The target is the chemotaxis protein CheW from Rhodoblastus sp., or possibly one domain of it: MSFEPSRMSSEAPRAAANALDGYFSIKVADDVFGLPVTRVQTIFRIGPVTRAPGGPRDIVGLVNLRGKIVTAVSLRRRLGLKAEGDGPGSLAIGIEHAGEAFALLVDEIGDVLSLAPDTTVAPPPHIARGRAKFAAAYHRVAGTLMPLLNIDAVFDFTEDR

The starting design is an 83-residue helical minibinder: MSKSSEKKEESIKLFKEAVELLKELQKQGEVSSEIASQLLDLFERLLEDIIDDFIDDEEDIDDHLKLMRQLLKHMKKAYEESQ

This is the structural model for those sequences.
């Protein structure tokens, strides 16, 4: 028998004091992901891509972000989708991971959504193995299922070598 | 009126509104200092890209403005709900 009287405290946390918890809806082919607004450093259309031979396939190459050379990663390729939208003019999101700036190539960036904890649902059964690691959580939004993007997994290429 | 000048003026207006809302939400305890700073940093970078002429492609400028508007809409909704 266990007692937890301290959890009866009237000091319930208020969404971690964060009324601005929000997610950009990111479209990639027919998929939509939630991307935390606090993880976005900027948005831009990429210019010329410098290929990096011998690197992971999901790395498109190097691109210029305001004079800084950053690695461009295709979310389409990470998800095992058709390789499209990874050349000049493509939309990219600037994201920092492990002290390094990346350009994450996506098809569209949409509205900001608030995702209440009570919309969280269990992971769908029988998810394709190569795609399950890129979802940190799942929410039901307007009658459809939206994964939250696992940003750390997206930029972790240690197993791709 | 220049389209570039008009879009720069809009970006400045959006930034100023975001600053005021973040200050108010933070004062009300609705957002932590860390989250407010992260969002302010995003707004500042988007603004600087436009006003410092780091981008002059109209589509790229429109993407920046769209993102700022969407973030501000989210913050306004949060503020209204905190009342």
């Amino acid at each position: 028998m266990s007692f937890e009287p301290s959890r009866m405290s009237s000091e319930a946390p208020r969404a971690a004091a964060n009324a601005l918890d929000g997610y950009f809806s990111i479209k990639v082919a027919d998929d939509v992901f939630g991307l935390p607004v606090t993880r976005v450093q900027t948005i831009f259309r990429i210019g010329p891509v410098t290929r990096a031979p011998g690197g992971p396939r999901d790395i498109v190459g190097l691109v210029n972000l305001r004079g800084k050379i950053v690695t461009a990663v295709s979310l389409r390729r990470r998800l095992g989708l058709k390789a499209e939208g990874d050349g000049p003019g493509s939309l990219a999101i600037g994201i920092e991971h492990a002290g390094e700036a990346f350009a994450l190539l996506v098809d569209e960036i949409g509205d900001v959504l608030s995702l209440a904890p009570d919309t969280t649902v269990a992971p769908p059964p029988h998810i394709a193995r190569g795609r399950a690691k890129f979802a940190a959580a799942y929410h039901r939004v307007a009658g459809t299922l939206m994964p939250l993007l696992n940003i750390d997994a997206v930029f972790d290429f240690t197993e791709d070598r | 009126m220049s389209k570039s000048s008009e879009k720069k003026e809009e970006s400045i207006k959006l930034f100023k509104e975001a600053v005021e809302l973040l200050k108010e939400l933070q004062k009300q305890g609705e957002v932590s200092s860390e989250i407010a700073s992260q969002l302010l940093d995003l707004f500042e970078r988007l603004l600087e890209d436009i006003i410092d002429d780091f981008i002059d492609d109209e589509e790229d400028i429109d993407d920046h403005l769209k993102l700022m508007r969407q973030l501000l809409k989210h913050m306004k909704k949060a503020y209204e709900e905190s009342q």

The site is built largely from strands. The target's L20, F24, V37, I43, I109 and V112 form a hydrophobic surface, bordered by the acidic D21 and D111 and the basic R45 and R66. The binder lays its second and third helices across it. All structures and effects here are computed, with predicted complexes judged at their interface, and nothing is measured.

Trial 1 swaps binder L to I at position 25, E to D at 30, V to F at 31 and D to Q at 49, and is expected to hurt. I25 and F31 still meet target L20, but D30 loses the backbone hydrogen bond to target A19. Uncharged Q49 gives up the salt bridge to target R66. Either lost interaction could contribute.

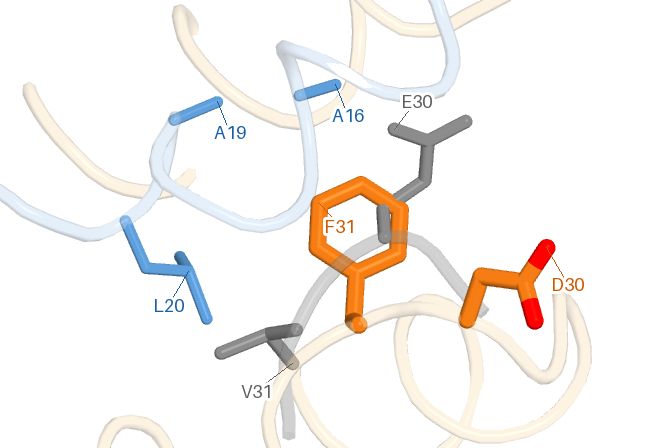
E to D at 30 and V to F at 31 near target A16, A19 and L20, with the old binder laid onto the new pose, old side chains gray, new ones orange and target residues blue. In every panel, a dashed line is a polar contact in that particular model; the text follows the consensus of the predictions, so the two can differ.

Trial 2 changes L to W at position 42 and D to Y at 63, for a large predicted loss. The binder can no longer be placed reliably, so any explanation is tentative. Tryptophan may crowd target V40 and Q41, where the leucine sits, and tyrosine cannot replace the salt bridge to target R45.

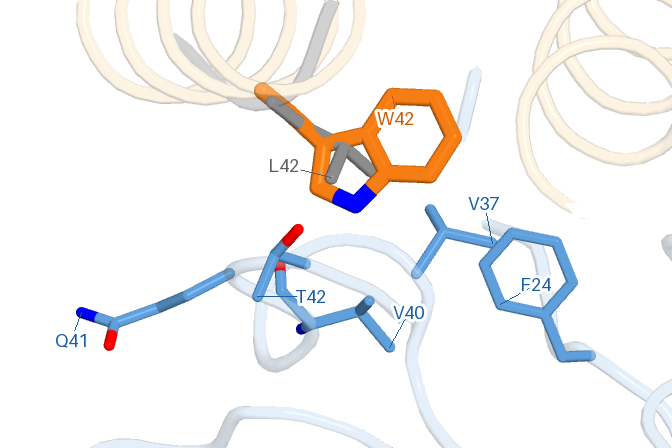
L to W at 42, laid onto the earlier pose, beside target V40, Q41 and T42.

Trial 3 pairs V to F at position 31 with Q to A at 70. This is expected to help, and both swaps enter the running best. Alanine surrenders the hydrogen bond to target D111, but binder K73 now forms a salt bridge there, perhaps because it has more room. F31 keeps contact with target L20, and binder I35 joins it.

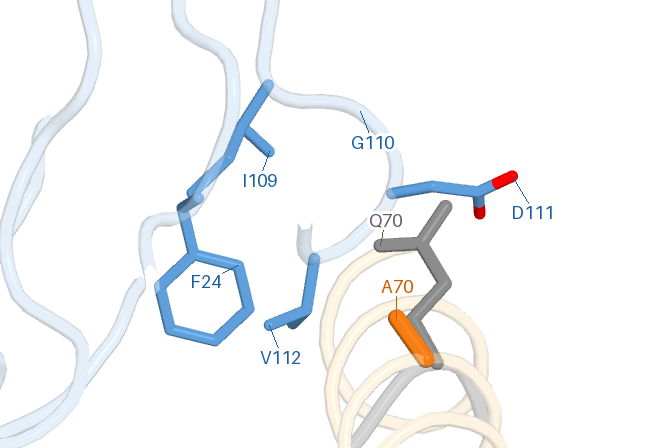
Q to A at 70, facing target F24, G110, D111 and V112.

In trial 4, D to L at position 49 and L to F at 67 bring a large predicted loss. Leucine forfeits the aspartate's hydrogen bond to target T42 and salt bridge to target R66. F67 reaches more of the hydrophobic surface but leaves target I109, while binder L71 loses target F24. The ring may be displacing its neighbors.

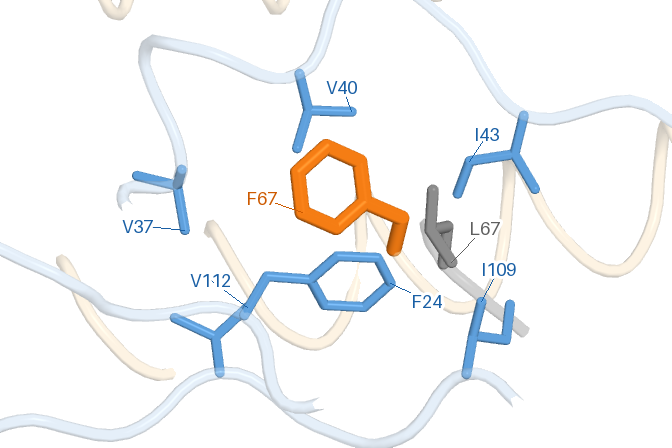
L to F at 67 among target F24, V37, V40, I43, I109 and V112.

Trial 5, L to F at position 39 with A to V at 70, leaves the prediction essentially unchanged and is not kept. Valine rests against target F24 and D111, which alanine only grazes, while F39 holds target V37 but lets go of target L20. The two may offset each other.

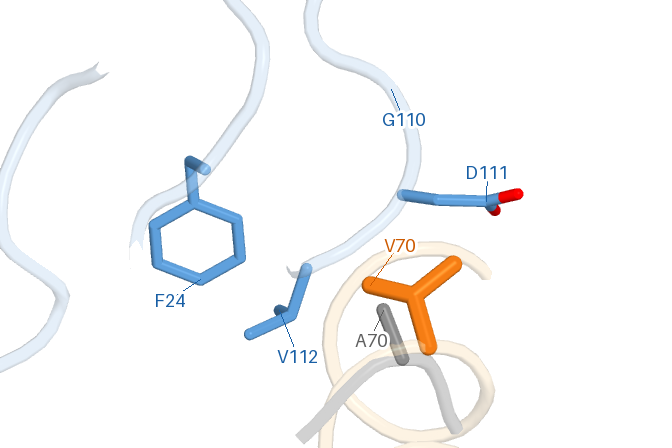
A to V at 70 beside target F24 and D111.

Trial 6 makes D to M at position 60 and L to W at 67, and is expected to hurt. Methionine adds contact with target F44 but removes an acid next to target R45. Tryptophan reaches target L91 and hydrogen-bonds to the backbone of target I109, yet binder H64 loses its contact with target I43. The extra bulk may unsettle the third helix.

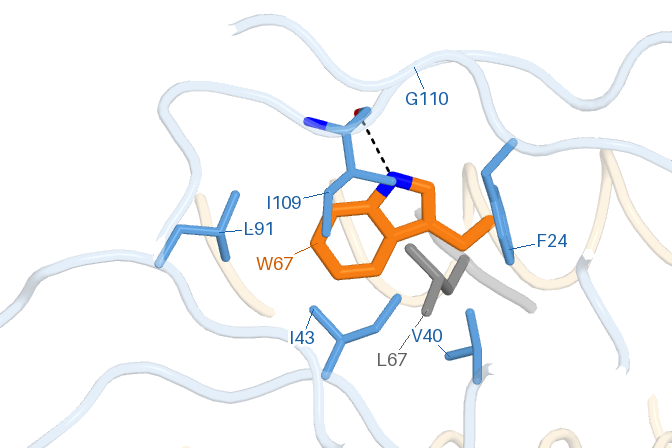
L to W at 67 among target F24, I43, L91 and I109.

Trial 7 combines L to S at position 42, E to D at 59, D to Y at 63 and A to W at 70. The predicted loss is large, and the pose shifts. The shorter S42 and D59 fall out of contact, and the salt bridges from 59 and 63 to target R45 vanish, though binder D60 supplies one. Y63 finds target I43, L91 and I109, and W70 finds target G22, V112 and S114, apparently without making up the difference.

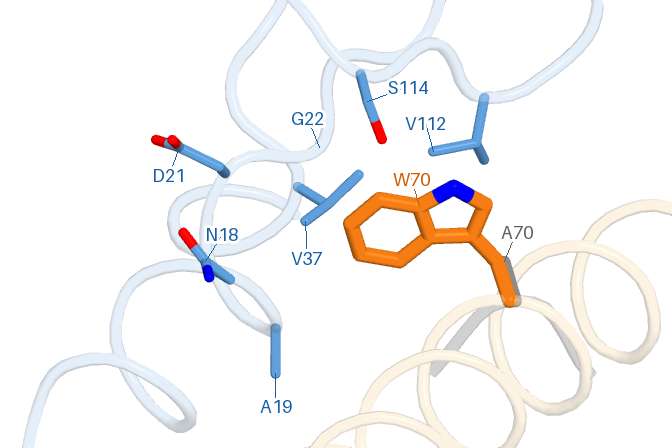
A to W at 70 near target G22, V112 and S114, with the old binder laid onto the new pose.

Trial 8 swaps H to Y at position 74 and A to T at 78, a predicted gain that carries both into the running best. Histidine bonds to the backbone of target L20 and D21. Tyrosine lies against target L20, G22 and V112 and hydrogen-bonds to D21 and the G22 backbone, suiting a spot that is partly greasy and partly polar. T78 loses touch with target A19, so tyrosine is the likelier contributor, though it is not tested alone.

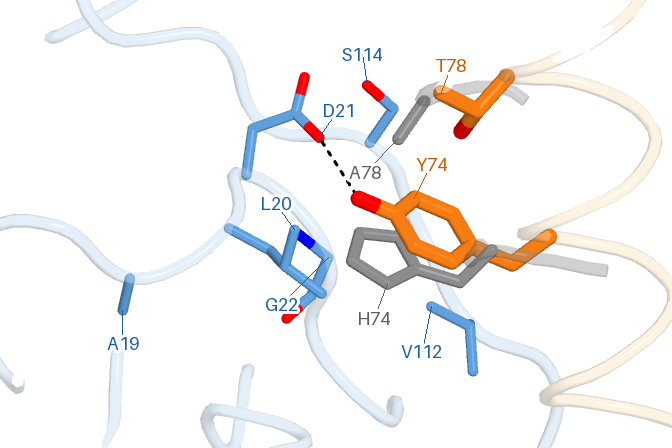
H to Y at 74 and A to T at 78 beside target A19, L20, D21, G22 and V112.

Trial 9 introduces Q to S at position 38, E to W at 48, L to F at 67 and A to F at 70, and is expected to hurt badly. S38 and F67 keep their predecessors' partners, W48 finds none, and F70 covers target G110 and D111. Binder L39 loses target L20, and binder K66 loses its bond to the target I109 backbone. Two new rings a turn apart may disturb the helix's seating.

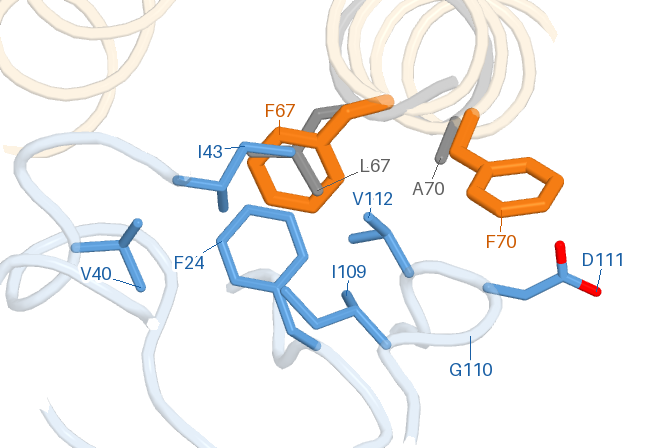
L to F at 67 and A to F at 70 over target F24, I43, I109, G110 and D111.

With S to T at position 32 and I to K at 35, trial 10 makes no real predicted difference and is set aside. Position 32 stays out of contact. Lysine trades isoleucine's contacts with target N18, A19 and L20 for a salt bridge to target D21, while binder Y74 loses its bond to that aspartate. It looks like an even exchange.

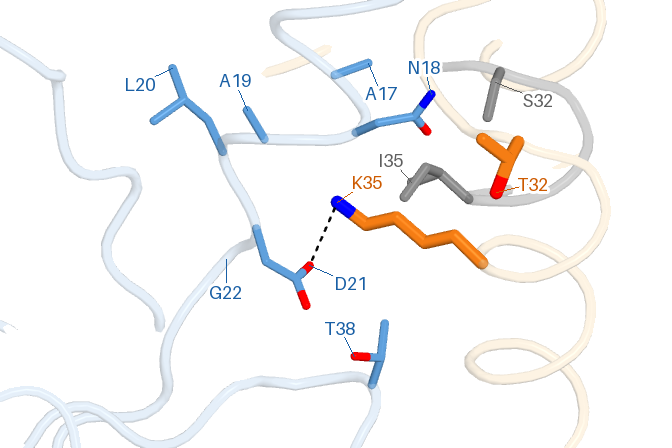
I to K at 35 and S to T at 32 near target N18, A19, L20, D21 and T38.

Trial 11, D to N at position 49 and D to E at 56, is predicted to be neutral, so the running best stands. Position 56 has no lasting partner either way. Asparagine loses the salt bridge to target R66 but keeps the hydrogen bond to target T42, suggesting that a short polar side chain matters more here than charge.

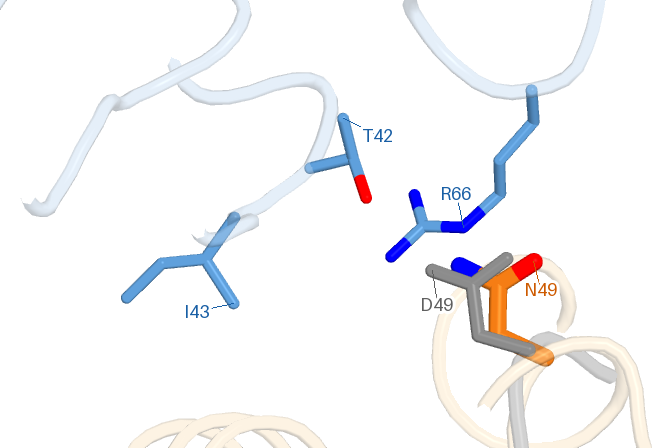
D to N at 49 beside target T42 and R66.

Trial 12 changes E to I at position 30, S to T at 32, L to V at 42 and E to R at 59. Together they are expected to help, and all enter the running best. I30 stays off the target, T32 meets target N18, and V42 only brushes target V40. Binder H64 now hydrogen-bonds to target T42 instead of the I43 backbone. R59 replaces a salt bridge to target R45 with a like-charge contact, so the contacts do not readily explain the gain.

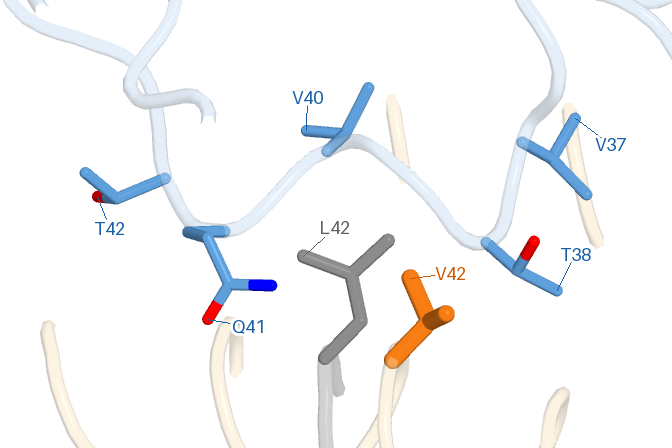
L to V at 42 near target V37, T38 and V40.

Trial 13 brings D to Q at position 49, D to A at 57, D to P at 63 and L to Y at 67, giving a large predicted loss and a different pose. Q49 loses target T42 and R66, and A57 sits clear of the target. Proline removes the salt bridge to target R45 and may distort the third helix, while Y67 leaves target I109 for V40 and V112.

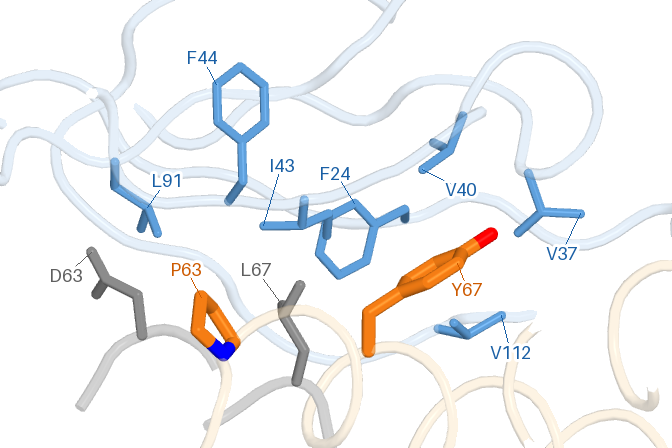
L to Y at 67 and D to P at 63 facing target F24, V40, I43, F44, L91 and V112.

Trial 14 pairs I to K at position 35 with D to V at 60, and is expected to hurt considerably. In the running best, D60 bonds to the backbone of target R45 and forms a salt bridge with target R66. Valine can do neither. K35 again pairs with target D21, while binder L39 and Y74 lose target L20. Since K35 is tolerated in trial 10, suspicion falls more on the valine.

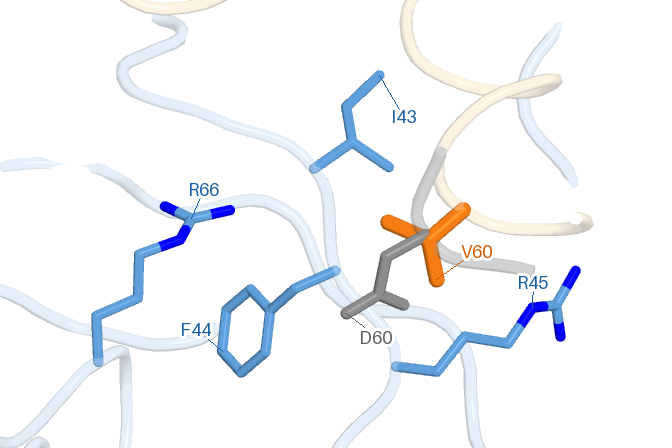
D to V at 60 beside target F44, R45 and R66.

For trial 15, R to L at position 45 and Y to N at 74, the predicted loss is large, with no trustworthy placement of the binder. Leucine cannot make binder R45's hydrogen bond to the target V40 backbone, and asparagine is probably too small to span target L20, G22, V112 and S114 as tyrosine does.

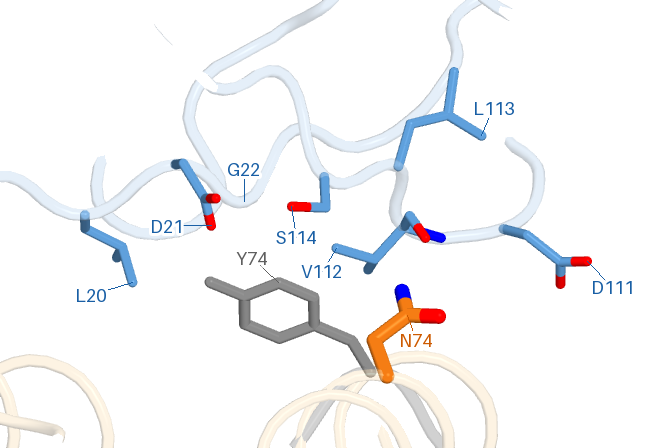
Y to N at 74, laid onto the earlier pose, near target L20, D21, G22 and V112.

Trial 16 swaps S to A at position 11, D to N at 49, D to V at 60 and H to N at 64, and is expected to hurt. Position 11 is off the interface, and N49 hydrogen-bonds to target T42 and R66. V60 again lacks the aspartate's polar contacts, while N64 trades histidine's bond to target T42 for one to the target I43 backbone. Positions 60 and 64 are the likelier causes.

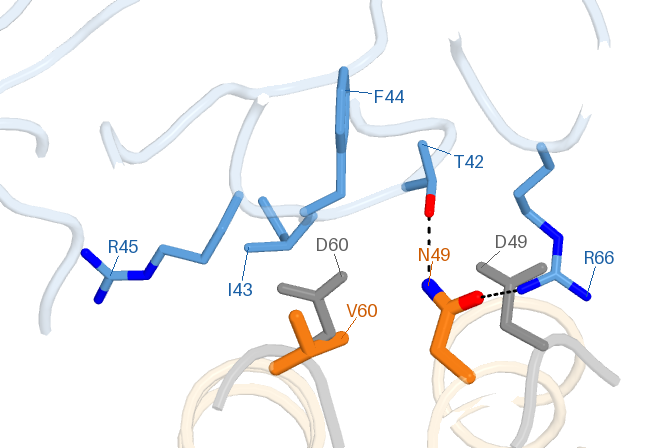
D to N at 49 and D to V at 60 around target T42, F44, R45 and R66.

Trial 17 makes L to F at position 67, A to Y at 70, L to M at 71 and Y to E at 74. A large predicted loss follows, and the binding arrangement becomes uncertain. The swaps rework the helix face covering target F24, V37, I109 and V112, and glutamate presumably sits poorly near the acidic target D21. No single swap can be blamed.

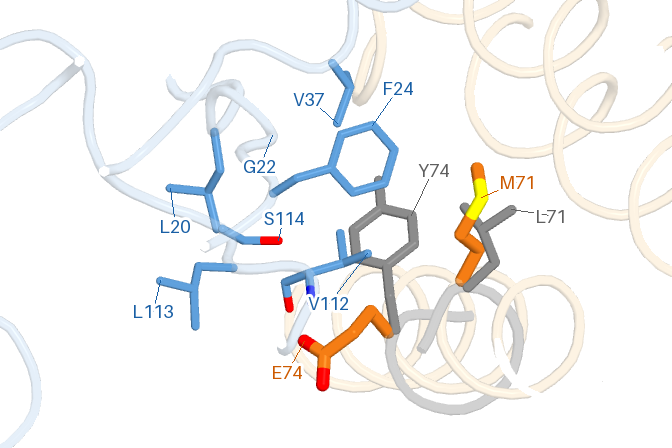
Y to E at 74 and L to M at 71 near target L20, G22, F24, V37 and V112.

Trial 18 changes E to S at position 20, D to N at 49, R to K at 59 and E to A at 81, with no appreciable predicted effect, and is not kept. Binder positions 20 and 81 are out of contact. N49 bonds to target T42 and the Q41 backbone, while K59 leaves target R45, suggesting that the arginine contact is dispensable.

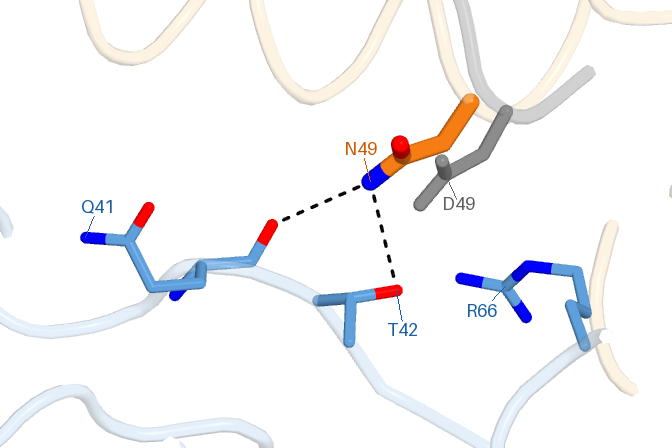
D to N at 49 beside target Q41, T42 and R66.

The overall best is the design from trial 12, a large predicted gain over the start with a confidently modelled interface. It carries I30, F31, T32, V42, R59, A70, Y74 and T78: MSKSSEKKEESIKLFKEAVELLKELQKQGIFTSEIASQLLDVFERLLEDIIDDFIDDERDIDDHLKLMRALLKYMKKTYEESQ

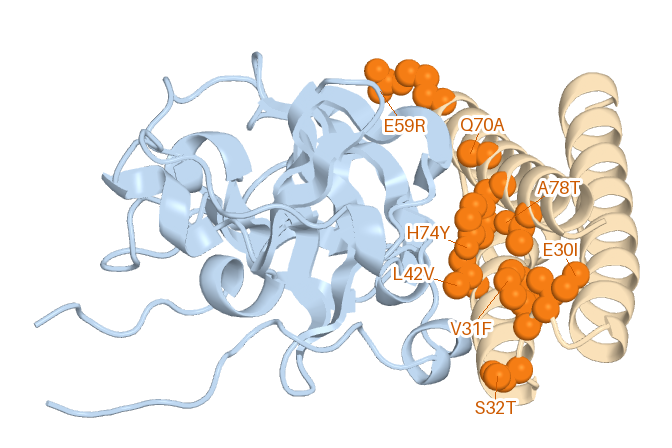
The final complex, with the target pale blue, the binder pale orange and side chains that differ from the start as orange spheres.

The predictions favor a binder whose third helix covers the hydrophobic strands with leucines at 67 and 71, against target F24, V37, I43, I109 and V112. They favor tyrosine at 74, combining ring contact with hydrogen bonds near target D21, and a small residue at 70, with binder K73 pairing with target D111. Binder I35 and L39 cover target L20.

Along the basic edge, the predictions favor aspartates at 60 and 63 facing target R45 and R66, and aspartate or asparagine at 49 to reach target T42. Binder H64 and R45 add hydrogen bonds and look worth keeping, while position 59 need not be acidic. The things to avoid are aromatics at 67 or 70 and replacements that strip the acids from 60 or 63 or the ring from 74. Every variant with such a change is a predicted loss, although each also carries other swaps.